Shaping an antibody against phosphoribosyl-AMP cyclohydrolase

An arginine in a loop is the landmark of this site on phosphoribosyl-AMP cyclohydrolase from Thiobacillus denitrificans. The binder is an antibody Fv. All structures and binding outcomes here are predicted rather than measured.

Target sequence: MSDWLDAVKWDAQGLVPAIAQDAASGEILMVAWMNREALEETARTGRGVYFSRSRHKLWRKGEESGHVQTVSEIRLDCDNDVILLKIEQLGGIACHTGRRSCFFHKLTTDDRGHADWVATEPVLKNPDEIYRR

Starting antibody: VH: EVQLVESGGGLVQPGRSLRLSCTASGFMFFFLTYSWVRQAPGKGLEWVAEIKGKTNNYHTEYAESVKGRFTISRDDSKSIVYLQMNSLRTEDTALYYCTRIFRYDRTARGLKVTLMLVWGKGTTVTVSS VL: DIQMTQSPSSVSASVGDRVTITCRASQSNNSALNWYQQKPGKAPKLLIYADSLLVSGVPSRFSGSGSGTDFTLTISSLQPEDFASYFCQQASGNIITFGGGTKVEME

In silico complex, binder last:
């Protein structure tokens, strides 16, 4: 039905990785997975829509929290197997931890050469307040 | 980043026609929904019309105050939205903004959200004898 | 279909004041209410969406509350840059309606 969806090299499970990049700053906010339906809905609505492998269903980013993503561009990489979304993250919080970006762990080495993953970004909004029941 | 630039405003006499243009810079133009919102001098905001993208068959909607007189259209190859305004009246005098409409469901609250994220600077239409 | 009654139409206030703007819909629907700020000579900007969520970069002194038919925008401590006009906005189906606006001006 849609020739442009057929150009994507979906993996064996019908999925493709998708990178969400802030359109204004260029910051990488998150990486998730899309199936064919998620990519079609993203294009049709201009909303960040992913596929949750753990829940086996579409994940319409911000549906529960209100932190939706508005998409201004959709790009396919040179090998046709990665999607780039240029987005505005409404509310400024892309990560369920309450941080702007999910890429907040930095590989850091101490004085003795021991490497560890250290959190480097602030929690901007408490997750309990975002997902209040 | 999507930017919207309006043009085509001017001074016209009642009963005449004018066509506004809105140029969008963005590679997803043909999927997105655009609208016109106007603001009469010293007055509030009034939504005028919208046009949906190709995947929604370019469906259009109009405010009652302009239905039958105004036509919204788009040219996806040029990334331009048009507002053809016929049979202009003095009450059509306003600053006309082009906007991008964004809609989504916030299912946690049972809400439908409709908002305008991107606004142009507007183009002035004056209808006067 | 839905009328939006916004009040007051204007308010004179000083820096540091609490300002409250209300918006009433003529009937309840399942549509969220949004708030826009417009400074003189500029296009409106989305300030608060989905009743109460702040757009990125909007100061925490702004808050939105309410549901159903009654909605409130509050500025807890007015700053010089907050002197502007404010508009509520809702949709009923595909029809979009704005409130009449509230001008917040320096006393």

Numbering is sequential along each chain. HC and LC mark the antibody's heavy and light chains, and unmarked residues belong to the target. At the start, HC Phe102 and HC Tyr104 in CDR-H3 lie against that arginine, Arg47, and against Val68, while LC Tyr49 meets Gly66 and Leu90. Each design is made from the incumbent, the best design so far, and its substitutions carry forward only if it takes over.

1. Q: Where does the design with HC Met28Tyr, HC Asn56Gly and HC Phe102Met land relative to the incumbent? A: Below it in predicted binding. In the incumbent, HC Met28 touches Glu73 and Ile74, HC Phe102 covers Arg47, Val68 and Thr70, and HC Asn56 has no stable partner. The new design cannot be placed reliably on the target, leaving the cause unknown.

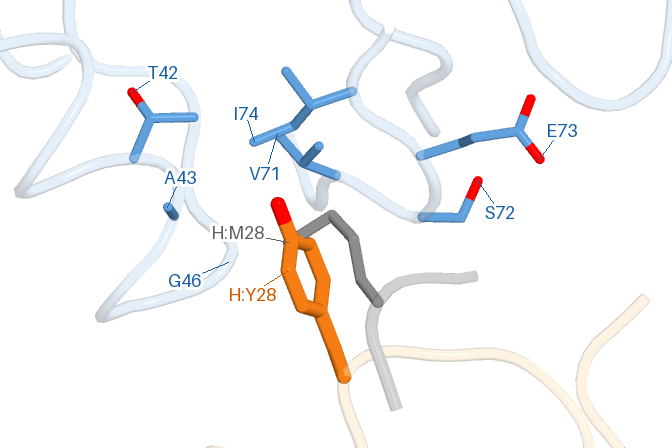
HC Met28Tyr, with the old side chain gray, the new one orange, and target residues including Val71, Glu73 and Ile74 blue. Throughout, dashed lines are the polar contacts of just the one model drawn; some don't hold up in repeat predictions, and the text doesn't count them.

2. Q: With HC Arg100Ile, HC Asp105Trp and HC Leu117Ser, is binding tightened or loosened? A: Loosened, the prediction says. Beforehand, HC Arg100 hydrogen-bonds to the Val71 backbone, the HC Asp105 backbone bonds to Arg47, and HC Leu117 rests on Thr70 and Leu90. No trustworthy structure shows what replaces these contacts.

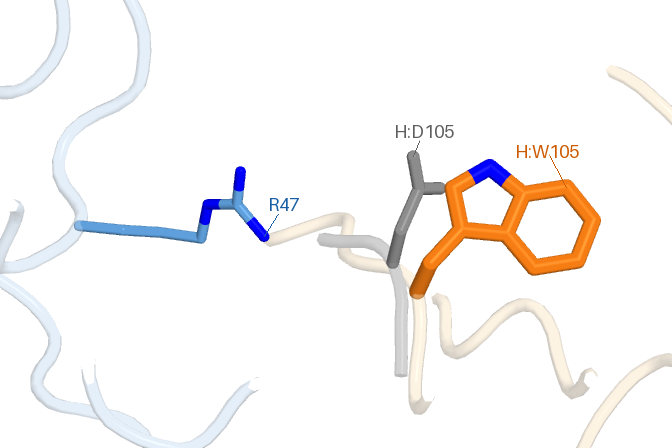
HC Asp105Trp beside Arg47.

3. Q: What is the net effect of HC Arg106Tyr, HC Arg109Ile and LC Leu53Ile? A: A net gain in predicted binding, making this the incumbent. HC Tyr106 keeps the hydrogen bond to the Ser65 backbone and lies against Ser65 as well as Gly66. LC Ile53 still touches Gly66, and HC position 109 remains unengaged. A flat ring may suit these small residues, but its contribution is not isolated.

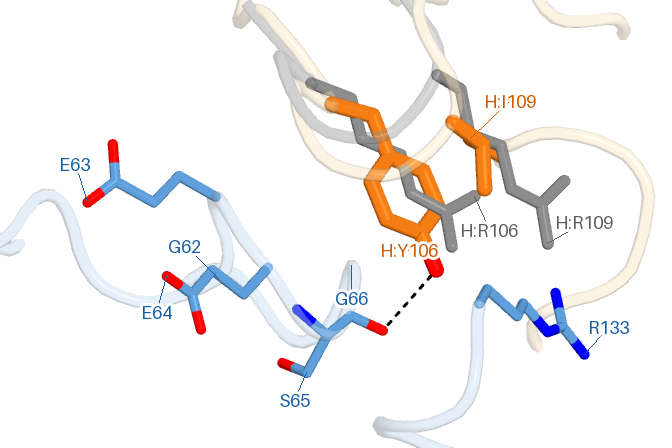
HC Arg106Tyr and HC Arg109Ile, with Ser65, Gly66 and Arg133.

4. Q: Where does HC Phe31Trp land against the incumbent? A: On par, as modelled. The larger ring retains Ala43 and Arg44 but leaves Met1, so the extra bulk seems to add little.

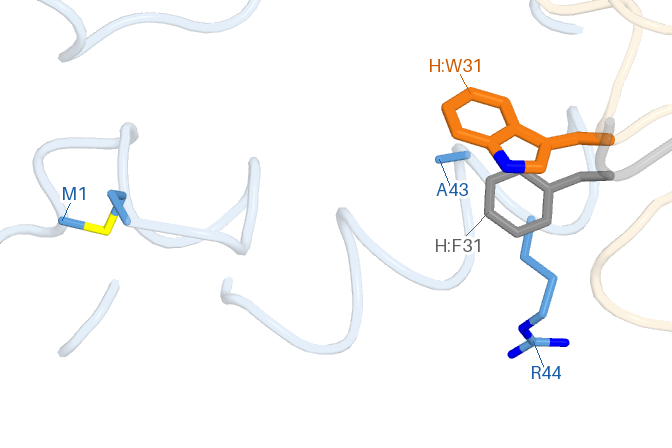
HC Phe31Trp with Met1, Ala43 and Arg44.

5. Q: Do HC Met28Trp, HC Tyr104Phe and LC Val55Gly tighten or loosen binding? A: Seemingly neither, in the model. HC Trp28 spreads beyond Ile74 to Thr42 and Ala43 and hydrogen-bonds to the Val71 and Ser72 backbones. HC Phe104 loses the Arg47 contact and the bond to Gly66, while LC Gly55 gives up Leu90. Gains and losses may cancel.

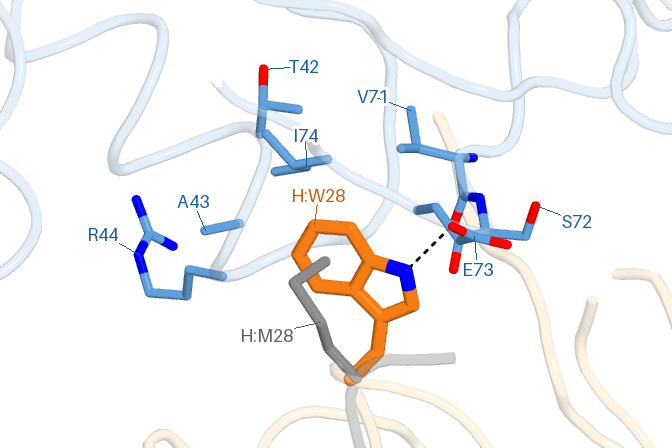
HC Met28Trp with Thr42, Ala43, Val71, Ser72 and Ile74.

6. Q: What is the net result of HC Thr55Tyr, HC Ile109Trp and LC Leu54Asn? A: No net effect on computed binding. HC Tyr55 keeps Arg44 and adds a hydrogen bond to Trp4, HC Trp109 reaches Arg132, and LC position 54 stays marginal. Meanwhile HC Phe102 loses Arg47 and Val68, perhaps offsetting the additions.

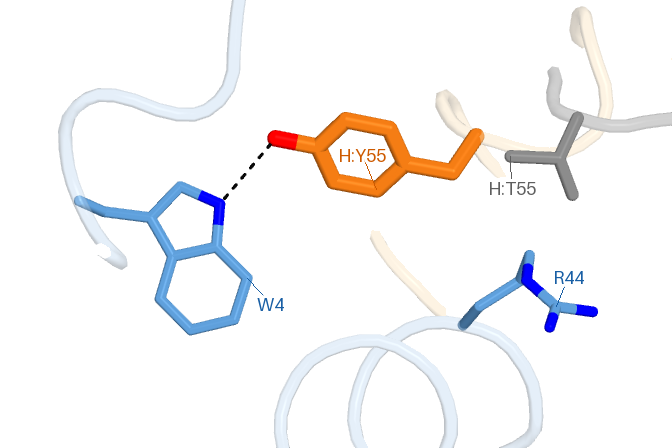
HC Thr55Tyr beside Trp4 and Arg44.

7. Q: Where do HC Met28Ile, HC Thr107Gln and LC Leu54Ser place the design? A: Probably below the incumbent in predicted binding. HC Ile28 retains Ile74, HC Gln107 retains the backbone bond to Glu63, and LC Ser54 only grazes Gly91. Elsewhere LC Tyr49 stops resting on Gly91, but such modest changes offer no clear explanation.

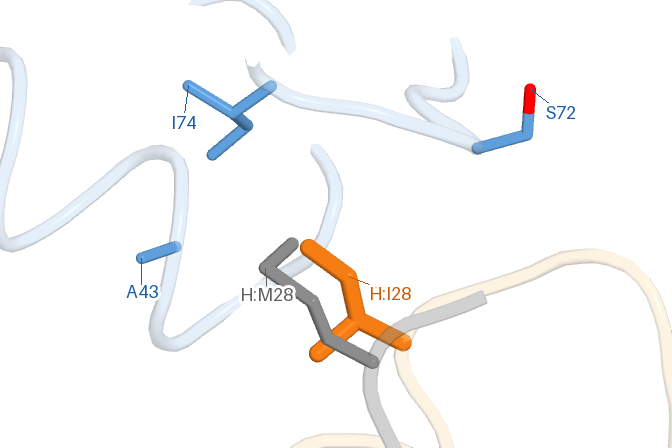
HC Met28Ile with Ala43, Ser72 and Ile74.

8. Q: With LC Ser56Asn, is binding tightened or loosened? A: Neither, by the look of the prediction. The hydrogen bond to Leu90 runs between backbones and survives the swap. An added contact with Gly92 brings no evident benefit.

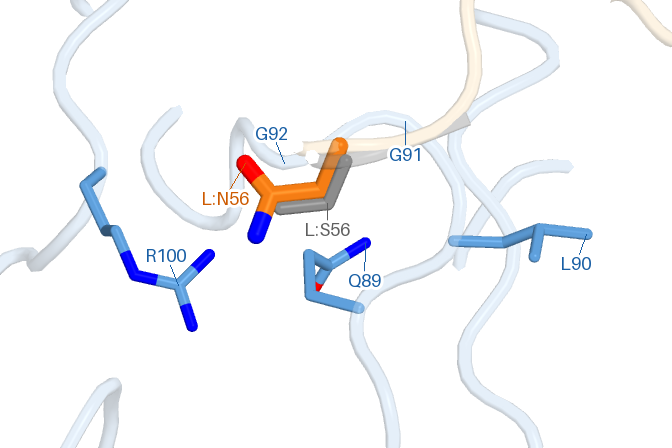
LC Ser56Asn near Leu90, Gly91 and Gly92.

9. Q: What does HC Ala108Gly do on balance? A: It probably brings a net loss in predicted binding. Alanine touches Glu64 and forms a backbone hydrogen bond with Glu63, whereas glycine only brushes both. With these particular neighbors, glycine's flexibility may unsettle the loop.

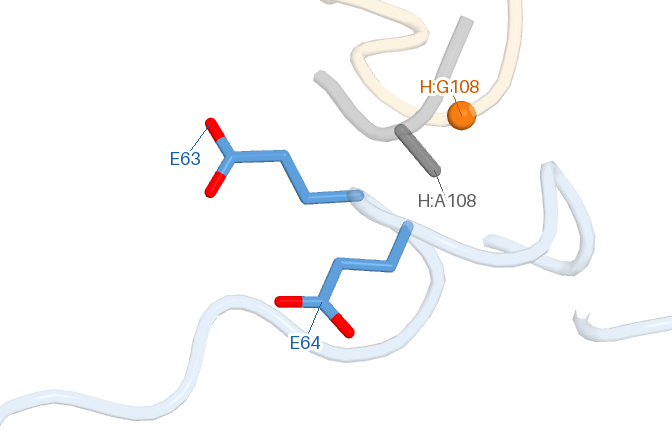
HC Ala108Gly beside Glu63 and Glu64.

10. Q: Where does HC Phe27Ser stand against the incumbent? A: Level with it, as computed. Phenylalanine hardly reaches Ser72, while serine hydrogen-bonds to its backbone. Such a bond may gain little because it replaces bonds to water.

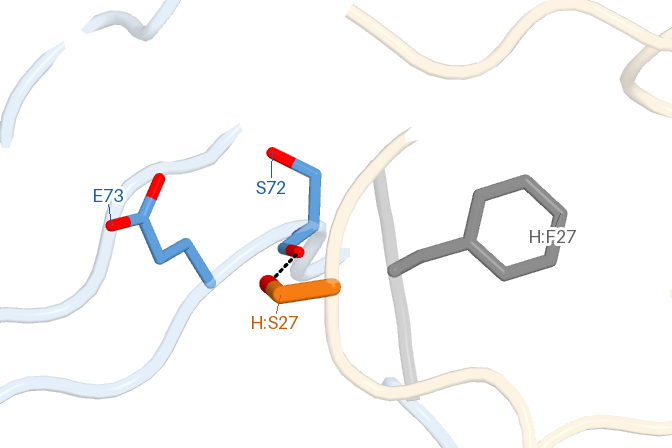
HC Phe27Ser near Ser72 and Glu73.

11. Q: Does HC Ile109Arg tighten or loosen binding? A: It tightens predicted binding, and the restored arginine joins the incumbent. Neither side chain holds a steady target contact, so the effect may be indirect. Elsewhere, the HC Asp105 backbone regains its bond to Arg47 and HC Phe27 meets Glu73. The gain in design 3 therefore likely comes from one or both of its other substitutions.

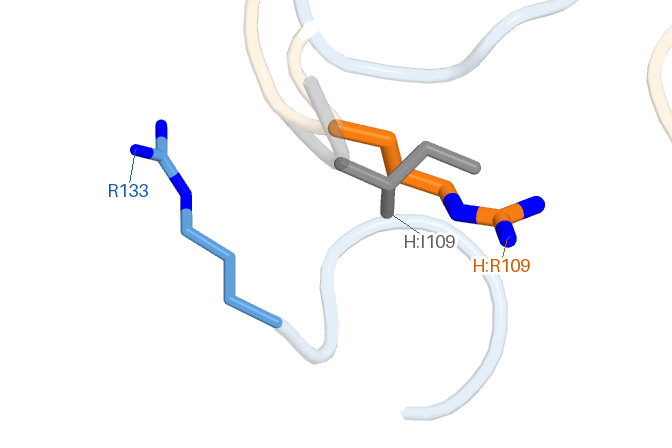
HC Ile109Arg with Arg133.

12. Q: What is the net effect of HC Met28Leu, HC Thr55Arg and LC Ser52Asp? A: None is predicted. From previously unengaged positions, HC Leu28 reaches Ala43 and Val71, and LC Asp52 forms a salt bridge with Arg133. HC Arg55 pairs with Glu40 but stays against Arg44, while HC Arg109 approaches Arg133. Repulsion between arginines may offset the salt bridges.

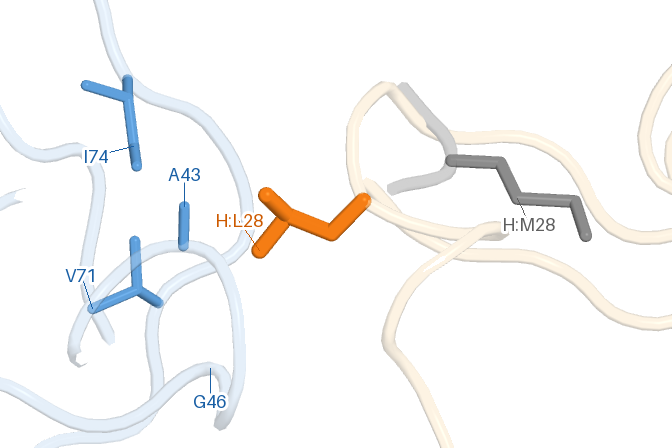
HC Met28Leu with Ala43, Val71 and Ile74.

13. Q: Where does the design with HC Thr55Ser, HC Phe102Met and LC Ile53Leu land? A: Below the incumbent, as modelled. HC Ser55 keeps Arg44 and LC Leu53 adds His67, but HC Met102 loses Val68, and LC Tyr49 loses hydrogen bonds to the Gly66 and Gly91 backbones. Flexible methionine may cover this patch less well than a ring, though the other substitutions could share the blame.

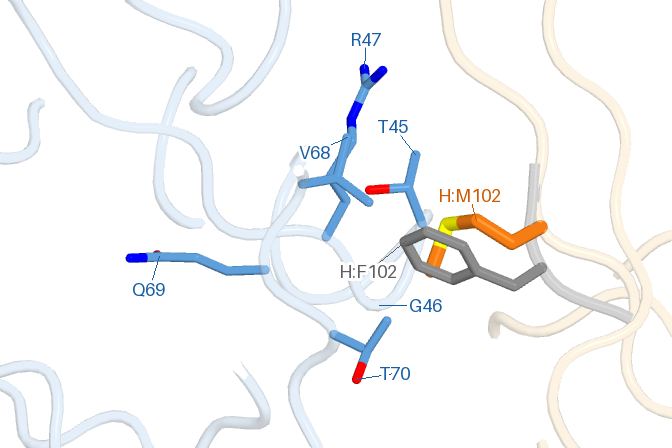
HC Phe102Met with Arg47, Val68 and Thr70.

14. Q: With HC Phe29Ile, LC Ile53Tyr and LC Ser56Tyr, is binding tighter or looser? A: Apparently neither, in the prediction. LC Tyr53 adds hydrogen bonds to Ser65 and Arg133, while LC Tyr56 trades the Leu90 backbone bond for contact with Gly91, Gly92 and Arg100. HC position 29 stays unengaged. The antibody shifts and CDR-H3 loses bonds to Ser65 and Gly66, suggesting an even exchange.

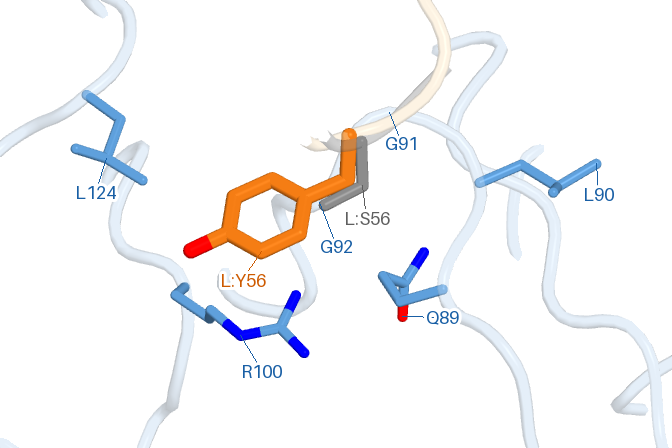
LC Ser56Tyr near Leu90, Gly91, Gly92 and Arg100.

15. Q: What do HC Tyr104Phe, HC Thr107Val and HC Ala108Gly do on balance? A: They give a net gain in predicted binding, and all carry forward. HC Phe104 loses the bond to Gly66 but keeps Arg47 and Val68. HC Val107 now nestles against Glu63 and Glu64, and HC Gly108 leaves Glu64, with both retaining backbone bonds to Glu63. Valine may steady the loop enough to accommodate the glycine, a support absent in design 9, but no substitution can be credited alone.

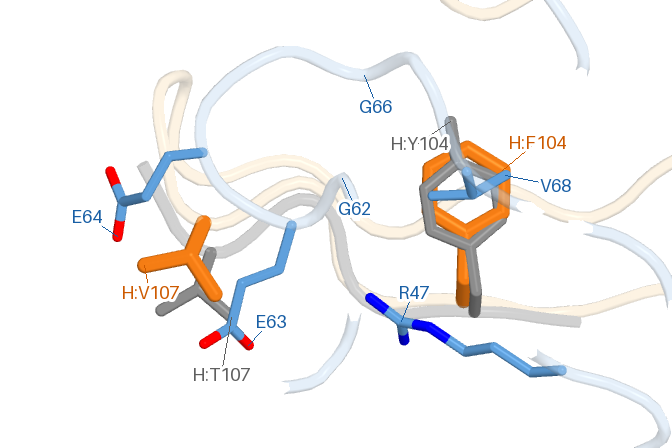
HC Tyr104Phe and HC Thr107Val, with Arg47, Glu63, Glu64 and Val68.

16. Q: Where do HC Thr55Trp, HC Gly108Tyr and LC Ile53Leu put the design? A: Probably below the incumbent in computed binding. HC Trp55 adds Trp4 and Ala43, HC Tyr108 adds Glu64, Arg132 and Arg133, and LC Leu53 keeps Gly66. However, HC Tyr106 and HC Val107 both leave Glu64, and the former loses its Ser65 bond. The added bulk may displace the loop.

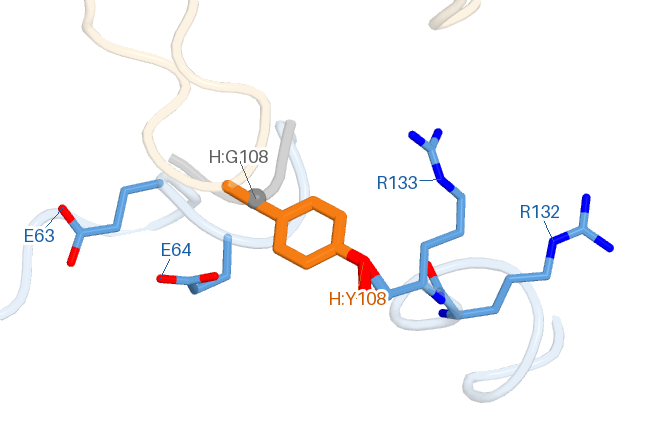
HC Gly108Tyr with Glu63, Glu64, Arg132 and Arg133.

17. Q: With HC Thr55Asp, is binding tightened or loosened? A: Seemingly neither, as modelled. Aspartate adds a salt bridge to the existing Arg44 contact but sits near the negative Glu40. As in design 12, attraction and repulsion may balance.

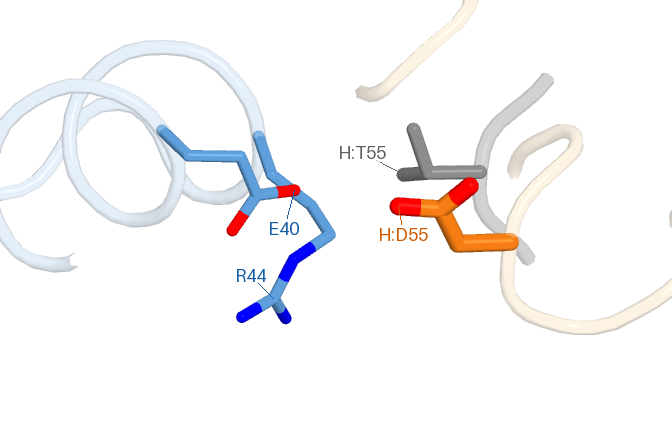
HC Thr55Asp with Glu40 and Arg44.

The overall best is design 15, predicted to bind far better than the start, with moderate confidence in its modelled interface. It carries HC Tyr104Phe, HC Arg106Tyr, HC Thr107Val, HC Ala108Gly and LC Leu53Ile.

Final antibody: VH: EVQLVESGGGLVQPGRSLRLSCTASGFMFFFLTYSWVRQAPGKGLEWVAEIKGKTNNYHTEYAESVKGRFTISRDDSKSIVYLQMNSLRTEDTALYYCTRIFRFDYVGRGLKVTLMLVWGKGTTVTVSS VL: DIQMTQSPSSVSASVGDRVTITCRASQSNNSALNWYQQKPGKAPKLLIYADSILVSGVPSRFSGSGSGTDFTLTISSLQPEDFASYFCQQASGNIITFGGGTKVEME

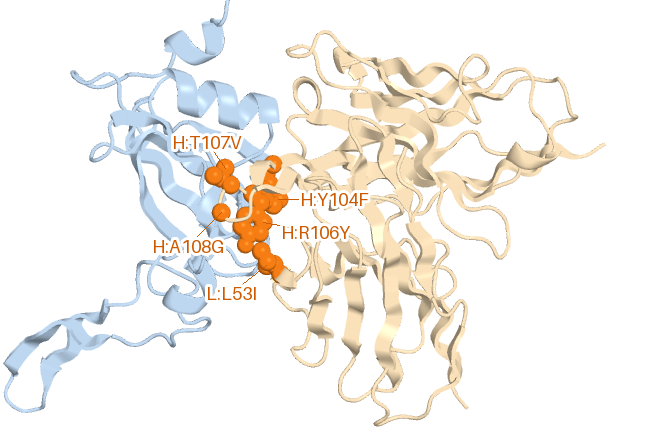
The whole final complex, with the target pale blue, the antibody pale orange and side chains that differ from the start as orange spheres.

What does this target want from a binder? The predictions favor an aromatic CDR-H3, with phenylalanines at HC 102 and HC 104 over Arg47 and Val68, and tyrosine at HC 106 along Glu64, Ser65 and Gly66. Compact HC Val107 and HC Gly108 together hold backbone bonds to Glu63, and arginine is preferred to isoleucine at HC 109. LC Tyr49 bonds to the Gly66, Leu90 and Gly91 backbones, with LC Ile53 alongside on Gly66. HC Met28, HC Phe31 and HC Thr55 complete the edge, where larger or charged replacements bring no predicted gain.

The predictions argue against glycine at HC 108 on its own, though tentatively. Methionine at HC 102, tyrosine at HC 108, a return to leucine at LC 53, and the joint replacement of HC Arg100, HC Asp105 and HC Leu117 also warrant caution, although each is seen only in combination. Overall, they favor keeping CDR-H3 and LC Tyr49 closely seated over collecting extra contacts around the rim.